Target, the Holliday junction resolvase RuvC from an Acidimicrobiaceae bacterium (possibly one domain of it): MVCAGIDYSTLSPCICVFKKDGTITPSNCTFSFFALDKWRPRWSALQNVNAYKFPKELKDIDRYDYLAEWTVEQLRWYTGRVEKAILEDYSFGSTGRVFHIAENAGILKHVLKANKFQYETIAPTSIKKFATGKGNSNKEAMLEAWKNEPGTFDLVQETGNPAGDIVDSYFLCKYGVTQ

Starting nanobody, numbered sequentially rather than by an antibody scheme: QVQLVESGGGLVQAGGSLRLSCAVSGRLLHMRAFGWFRQAPGKEREFVAGISKRLGMTYVADSAKGRFTISRDNAKNSVYLQMDSLKPEDTALYYCAAGRMRGQFIPNWDEQFDYWGQGTQVTVSS

This is the structural model for those sequences.
Amino acid sequence: MVCAGIDYSTLSPCICVFKKDGTITPSNCTFSFFALDKWRPRWSALQNVNAYKFPKELKDIDRYDYLAEWTVEQLRWYTGRVEKAILEDYSFGSTGRVFHIAENAGILKHVLKANKFQYETIAPTSIKKFATGKGNSNKEAMLEAWKNEPGTFDLVQETGNPAGDIVDSYFLCKYGVTQ
Amino acid sequence: QVQLVESGGGLVQAGGSLRLSCAVSGRLLHMRAFGWFRQAPGKEREFVAGISKRLGMTYVADSAKGRFTISRDNAKNSVYLQMDSLKPEDTALYYCAAGRMRGQFIPNWDEQFDYWGQGTQVTVSS
């Protein structure tokens, strides 16, 4: 099965793809994400990582459109075919930026539908429960779950972007493969 | 007639380098993507590297990662594949392709790319 986990955000989207036979592990997935110039060479040295320069001058609709197109390109170029994509649903009750988050995600969903990609959504609390056993897990608990995965690999950066996004995208992908 | 014309192939020793060029006719410069593919005798055609028009991003197959680089020169209407650290298993006929990249990406690369060159042979000796 070819499956993708999409941790989609306005700042640090990350896509995890599993296209190999056998049990999903972090090392047998391919990750696509944006990384700062300082860290990008180290990320790019990893065989299973595609690290890109973030288009920081783009704002609002232009950025949302760019990120949606980038996402579709990752699904097209590296997978050959994606049979299922898992997207994290909205998290309400967080910051006052909920409208920007919804606009960004809405543009992605439109582009995925227009290109006939199949996707499912999962609540943030449900994916955290899947990964750690607890729906209210913090970033440290999610990273610990990542480190305990069979066949995990060392993250170049363990804090900040893109580390948390890599971890989240993996568990979204694992959810799609196993559930 | 719309054309993609590859050049730069040849014989090279393992560990060596080659640079492939693809001259793109003017109308094909409006395609969403350009790519390099290869086909060894008795094998299916496989993706090697691609470049998107809108995003300008490059994509490289796992087998070529760290060794091959695709680039584009709009002034010369050309797409290039720089191949470094060549291995005998890189021996193949290399094709340039251009496409609109429409619809769901289902396993047939031929459906995603509308125009193909005739190919240039790369042979890597041990």

All structures and binding changes described here are computational predictions, and none has been checked by experiment.

## Trial 1: G103P

The starting nanobody is the first reference, the design against which each trial is judged. Its G103, in CDR3, makes a backbone hydrogen bond to target R76. Replacing it with proline is expected to hurt binding, and the variant cannot be placed reliably on the target. Proline restricts the backbone and has no amide hydrogen to donate, so it may disturb the local geometry that glycine allows.

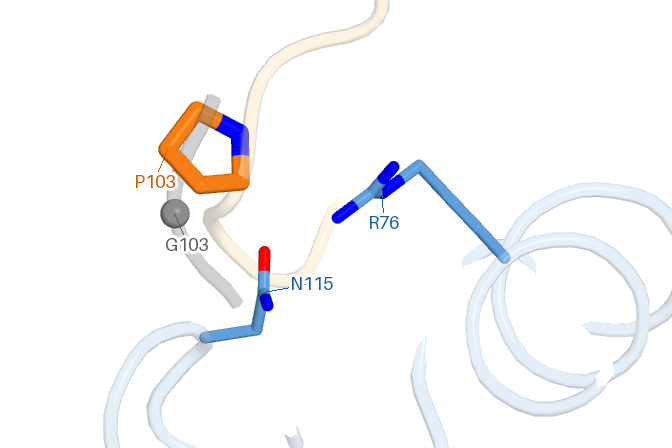
G103P near target R76 and N115, with the old side chain in gray, the new one in orange and the target's residues in blue. Each close-up shows one of several predicted models, with close polar atoms joined by dashes; some don't hold up in repeat predictions, and the text doesn't count them.

## Trial 2: T58Y and Y59G

Two neighboring CDR2 residues change together. Binder T58 only grazes target Y52 and Y78, while Y59 hydrogen bonds to target E73 and Q74 and lies against E73, W77 and Y78. The pair is predicted to be strongly deleterious, and no dependable binding pose emerges. Glycine removes both the ring and the hydroxyl of a well-connected tyrosine, which is the likelier cause, although the added bulk at 58 could contribute.

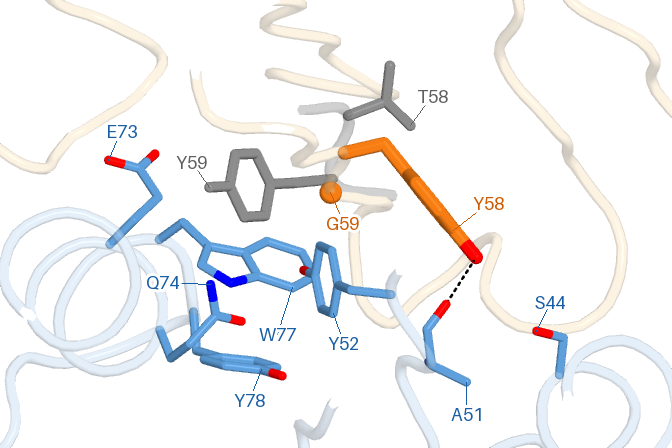
T58Y and Y59G, with target Y52, E73, Q74, W77 and Y78 among the residues drawn.

## Trial 3: R54M and L55Y

Also in CDR2, R54 forms a salt bridge with target D65, and L55 rests on the target helix at Y66, E69, W70 and E73. Changing them to methionine and tyrosine is expected to hurt considerably. The model leaves the variant's position uncertain. Methionine cannot pair with an acidic side chain, and tyrosine may be too large for the space that leucine fills. Either could account for the result.

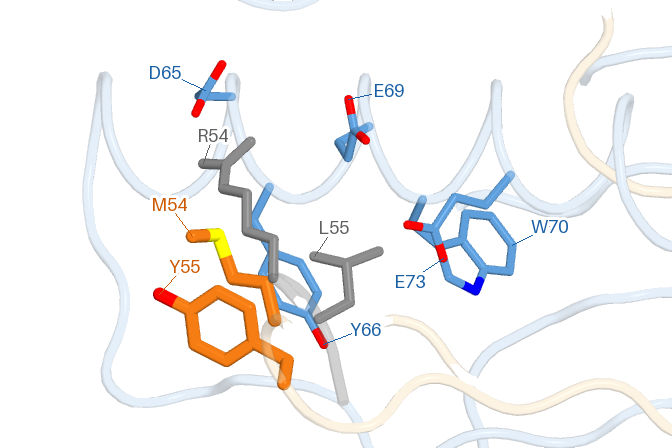
R54M and L55Y, laid onto the reference pose beside target D65, Y66, E69, W70 and E73.

## Trial 4: I51A and N108T

Binder I51, in CDR2, has only marginal contact with target W77, and N108, in CDR3, has no consistent contact with the target. Together, the substitutions are predicted to be strongly beneficial, and this variant becomes the reference.

A51 remains marginal and T108 still makes no lasting contact, but the interface shifts elsewhere. Binder framework residue D62 gains a hydrogen bond to target T30. Binder K65 gains one to the backbone of target S44, and trades its bond to the Q47 backbone for one made to Q47 through its own backbone. Meanwhile, binder Y59 loses its bond to target Q74, and binder Q104 loses contact with target F117. The benefit therefore seems indirect, perhaps a change in how the loops settle and seat the framework. Neither substitution can be credited alone.

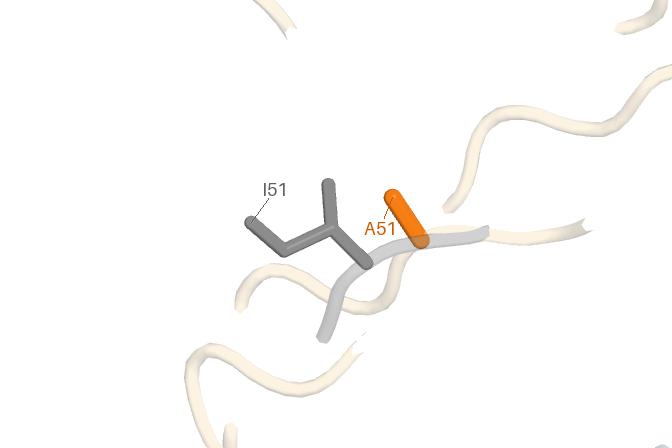
I51A, with no target residue close enough to be drawn.

## Trial 5: P107L

P107 sits in CDR3, against R81 in a target loop. Leucine here is expected to help, and it joins A51 and T108 in the new reference. L107 only brushes target G80 and R81, so direct contact does not explain the gain. Removing proline's backbone constraint may let CDR3 adopt a more suitable shape.

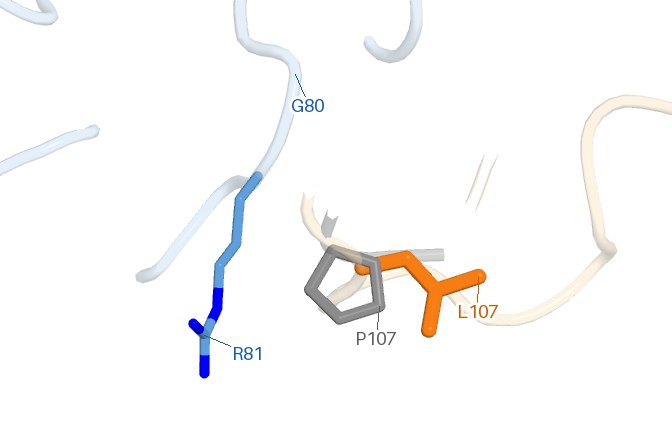
P107L beside target G80 and R81.

## Trial 6: M57T and Q104F

In the reference, M57 of CDR2 lies against the aromatic target residues Y52 and W70, and Q104 of CDR3 touches target K116. The prediction for the double substitution is strongly deleterious.

F104 keeps the K116 contact. T57 stays against Y52 and adds a hydrogen bond to target E73, but no longer reaches W70. Binder R54 gains a salt bridge with target D65, while binder V60 loses its backbone bond to target Y78 and binder D62 loses its packing against target T30 and N48. The new polar contacts apparently cannot offset these losses, though this trial does not separate the two substitutions.

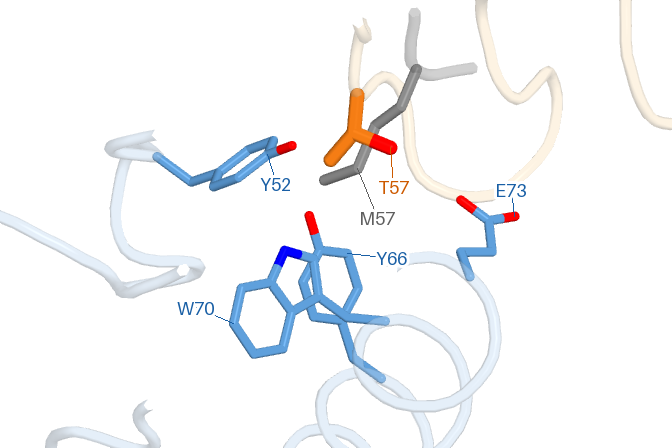
M57T with target Y52, Y66, W70 and E73.

## Trial 7: M57W

Here the methionine touching target Y52 and W70 becomes a much larger tryptophan, which is expected to hurt badly. W57 hydrogen bonds to target Y66 and lies against Y66, E69, W70 and E73. However, it gives up Y52, and binder L55 loses its contacts with E69, W70 and E73. The rigid ring seems to displace its neighbor from the helix, showing that a residue can gain contacts of its own at the expense of the whole interface.

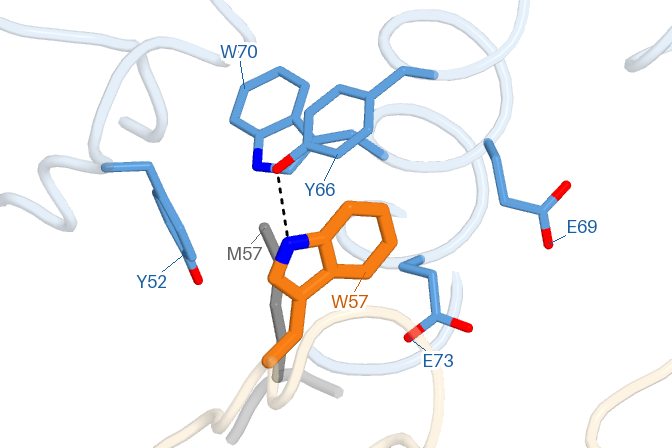
M57W with target Y52, Y66, E69, W70 and E73.

## Trial 8: Y59L

Binder Y59 hydrogen bonds to target E73 and fits against E73, W77 and Y78. Leucine in its place is predicted to be highly deleterious, with no trustworthy pose for the complex. Leucine is hydrophobic but offers neither a hydroxyl for the glutamate nor a flat ring for the aromatic residues. Together with trial 2, this suggests that the site depends on tyrosine's combination of shape and polarity.

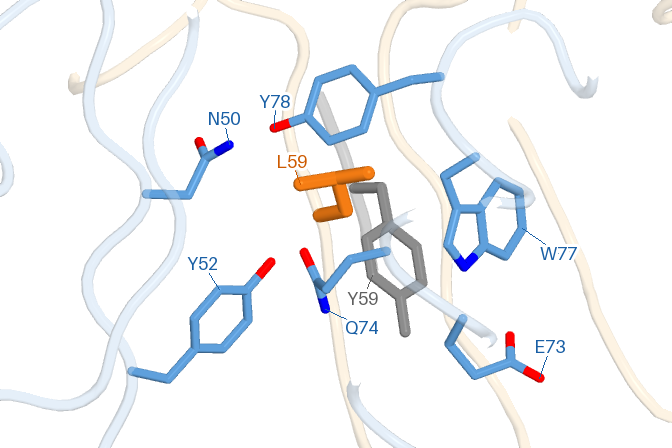
Y59L with target N50, Y52, E73, Q74, W77 and Y78.

## Trial 9: M57T and F105I

This trial pairs threonine at 57, where methionine contacts target Y52 and W70, with isoleucine at 105 in CDR3. In the current reference, F105 nestles against target V82 and F117 and shares a backbone-to-backbone hydrogen bond with target N115. The combination is expected to hurt substantially.

T57 retains only Y52. I105 keeps the N115 bond and F117 contact, and exchanges V82 for target V72, L75, R76 and N115. Binder R54 again gains the salt bridge to target D65, and binder D62 loses contact with target N48. Since I105 remains well surrounded, the loss of W70 is a plausible contributor, but a poorer fit at 105 is also possible.

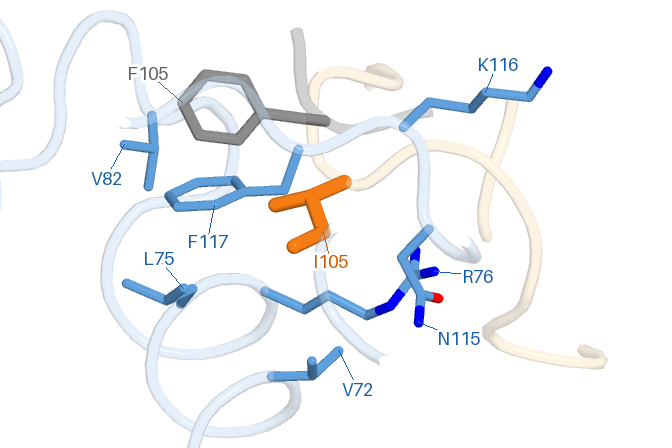
F105I with target V72, L75, R76, V82, N115, K116 and F117.

## Trial 10: F34R

Binder F34, in CDR1, makes only glancing contact with target W77. Arginine at this position is predicted to be strongly deleterious. R34 has the same marginal contact, so the interface does not explain the result. This position usually points into a nanobody's core, where a charged side chain could unsettle the support for the binding loops.

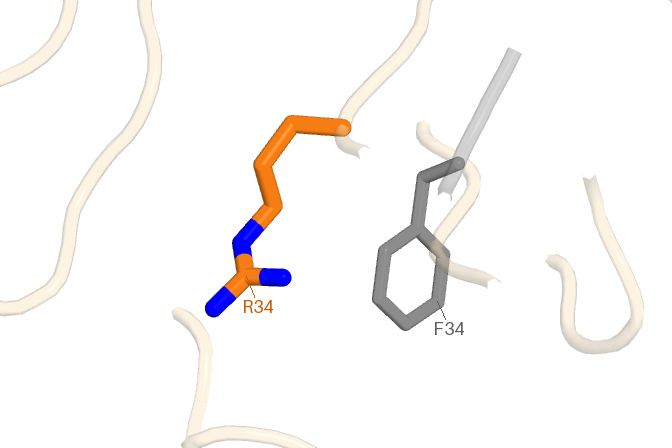
F34R in the binder, with no target residue near enough to be shown.

## Trial 11: M57T

Threonine now replaces M57, the partner of target Y52 and W70, without any accompanying substitution. On its own it is expected to hurt. T57 keeps Y52 but loses W70, and binder D62 loses its packing against target T30 and N48. The short, branched side chain probably cannot span the two aromatic rings as methionine does. The predicted penalty is smaller than in trials 6 and 9, so M57T likely explains part of those results, with the partner substitutions adding to it in those combinations.

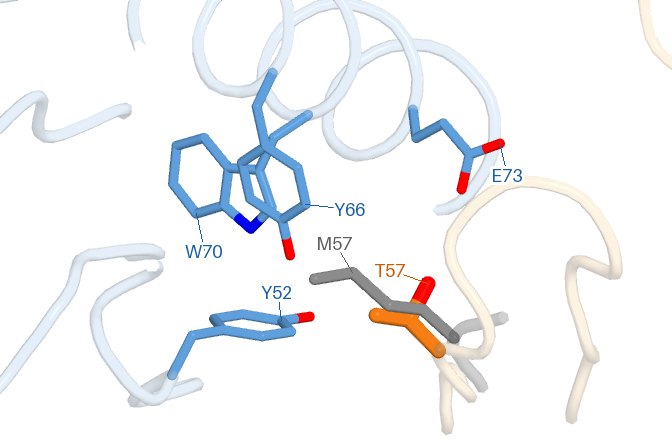
The single substitution M57T beside target Y52, Y66, W70 and E73.

## Trial 12: M101P and I106T

Within CDR3, M101 lies across target R76 and W77, whereas I106 only skims target R81. A strongly deleterious effect is predicted for the pair. Neither new residue holds a consistent target contact, and binder D62 loses its contact with target N48. M101P is the likelier cause, because it removes packing against the helix and also constrains the loop's backbone, but it is not tested alone.

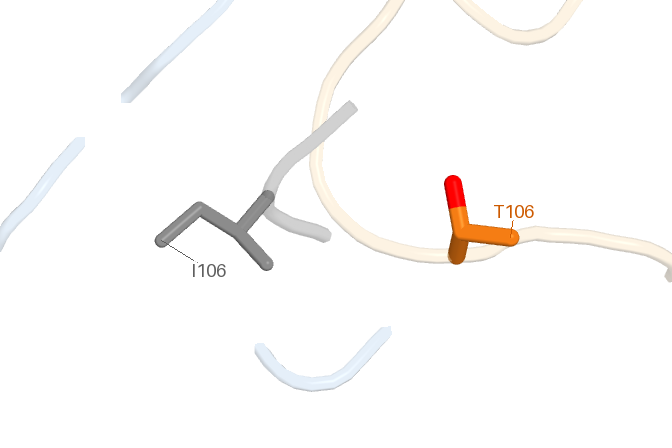
I106T, with the reference binder laid onto the new pose and no target residue close enough to be drawn.

## Trial 13: W109L

Binder W109, in CDR3, sits against target W77 and G80. Shrinking it to leucine is expected to hurt severely, and the variant has no well-defined placement on the target. The broad indole ring probably covers the end of the helix in a way that leucine cannot, and it may also brace CDR3 itself.

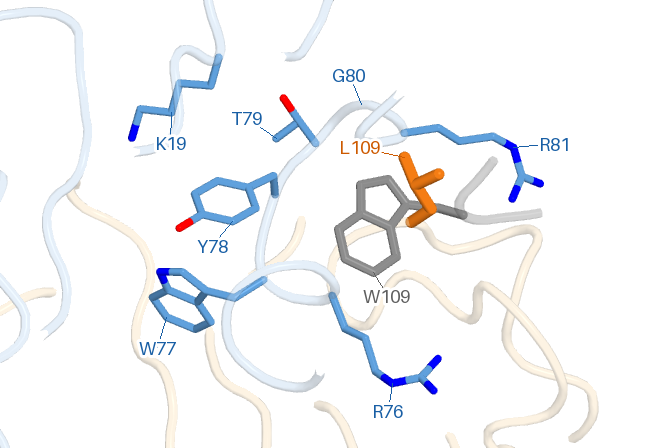
W109L, with target R76, W77, Y78, G80 and R81 among the residues drawn.

## Trial 14: Q104S

Q104, the CDR3 residue touching target K116, becomes serine. The substitution is predicted to be neutral, and the reference is unchanged. S104 preserves the K116 contact, which suggests that glutamine's length and amide group add little here.

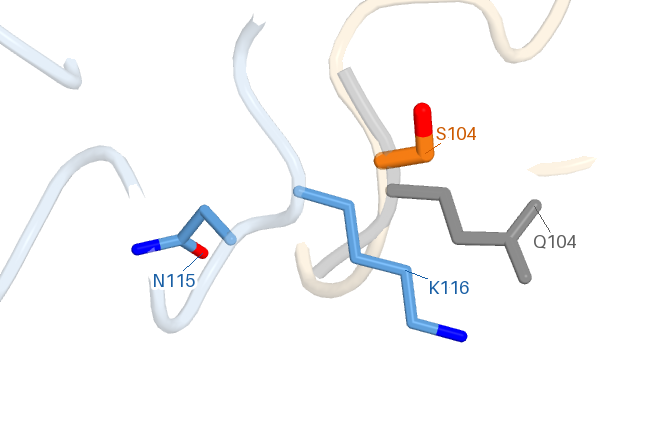
Q104S beside target N115 and K116.

## Trial 15: G103P and F105I

Binder G103 makes its backbone hydrogen bond to target R76, while F105 contacts target V82 and F117 and bonds to the N115 backbone. Introducing proline and isoleucine together is predicted to be deleterious.

P103 loses the hydrogen bond and only lightly touches target R76, A114, N115 and K116. I105 keeps the N115 bond and F117 contact but not V82, and binder D62 loses contact with target N48. The result agrees with trial 1 in suggesting that proline suits position 103 poorly. The share due to F105I remains unknown.

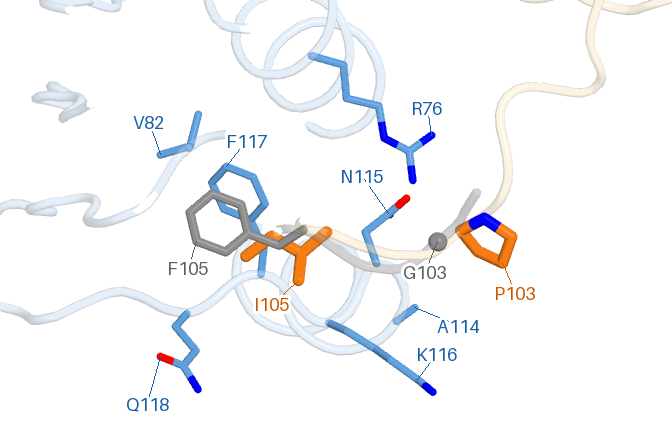
G103P and F105I, with target R76, V82, N115, K116 and F117 among the residues drawn.

## Trial 16: M57D

Aspartate replaces binder M57 at its site against target Y52 and W70. This is expected to hurt greatly, and the model finds no convincing pose. A short, charged side chain is a poor partner for aromatic rings and may be repelled by nearby target E73. Taken with the threonine and tryptophan variants, it points to a need for a long, flexible, nonpolar residue.

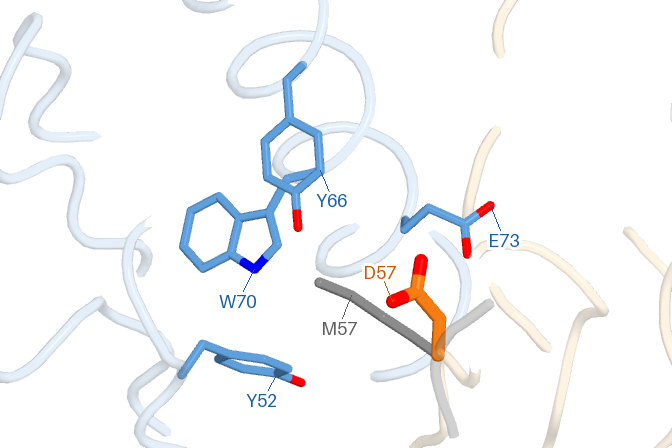
M57D, laid onto the reference pose with target Y52, Y66, W70 and E73.

## Trial 17: Q104F and I106T

These CDR3 substitutions replace Q104, which touches target K116, and I106, at the fringe of target R81. Their combined effect is predicted to be neutral, so the reference stays. F104 and T106 make the same contacts as the residues they replace. Unless their effects cancel, both positions appear tolerant in this background, which strengthens the case against M101P in trial 12.

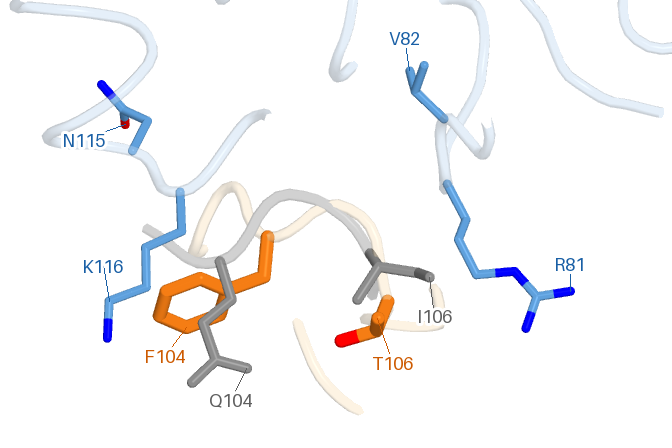
Q104F and I106T with target R81, V82, N115 and K116.

## Trial 18: S52F

Binder S52, in CDR2, hydrogen bonds to target E73. Phenylalanine here is predicted to be strongly deleterious, and the variant's binding mode is left unresolved. The substitution removes the hydroxyl and probably forces a large ring into a space suited to a small residue.

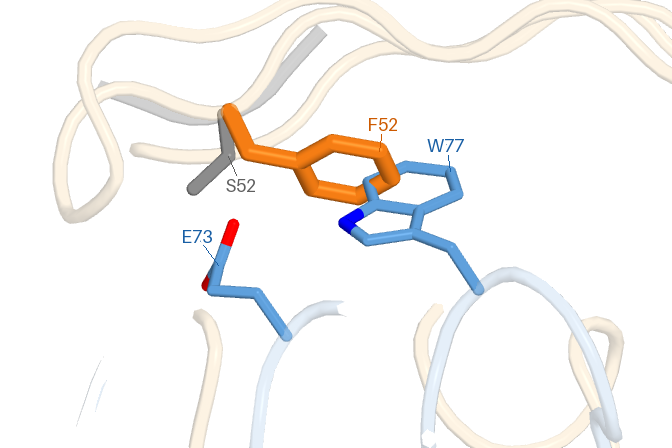
S52F, laid onto the reference pose near target E73 and W77.

## The final design

The best design overall carries I51A, N108T and P107L from trials 4 and 5. It is predicted to bind much better than the starting nanobody, and its interface is modelled with confidence.

Final sequence: QVQLVESGGGLVQAGGSLRLSCAVSGRLLHMRAFGWFRQAPGKEREFVAGASKRLGMTYVADSAKGRFTISRDNAKNSVYLQMDSLKPEDTALYYCAAGRMRGQFILTWDEQFDYWGQGTQVTVSS

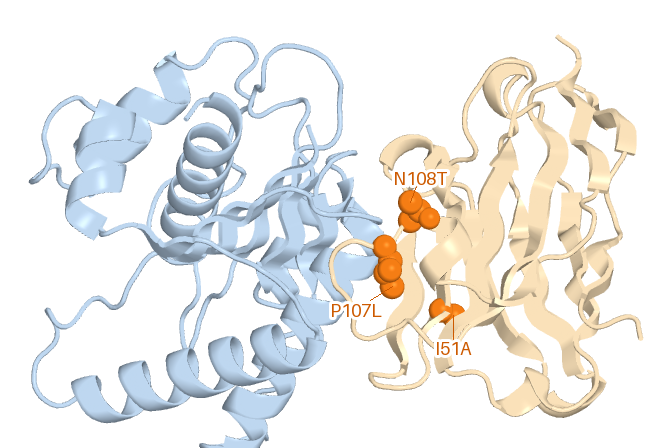
The final complex, with the target in pale blue, the binder in pale orange and the side chains that differ from the start as orange spheres.

## What the predictions favor

The modelled interface centers on the target helix running through Y66, E69, W70, E73, R76, W77 and Y78. Target W77 is surrounded by binder A33, F47, Y59, M101, W109 and F113. Here the predictions favor keeping the large aromatic residues at 59 and 109, where leucine is a poor substitute, and probably methionine at 101. Target E73 is best served by the hydroxyls of binder S52 and Y59, with position 52 kept small.

Further along the helix, binder M57 spans target Y52 and W70 while leaving room for L55. Shorter polar, acidic and bulky aromatic replacements at 57 are all disfavored. Binder R54, paired with target E69 in the final model, and L55 are worth keeping, although they are only tested together.

On one flank, binder G103 and F105 make backbone bonds to target R76 and N115, and F105 adds hydrophobic contact with V82 and F117. On the other, binder D62 and K65 supply polar contacts to target T30 and the S44 to V49 stretch. The predictions argue against proline at 103, probably also at 101, and against arginine at binder position 34.

Binder positions 104 and 106 appear to tolerate change without predicted gain. The expected improvements come from A51 with T108, and from L107, all of which have little or no contact with the target. The predictions thus favor preserving the central contacts and varying the residues that may shape the loops around them.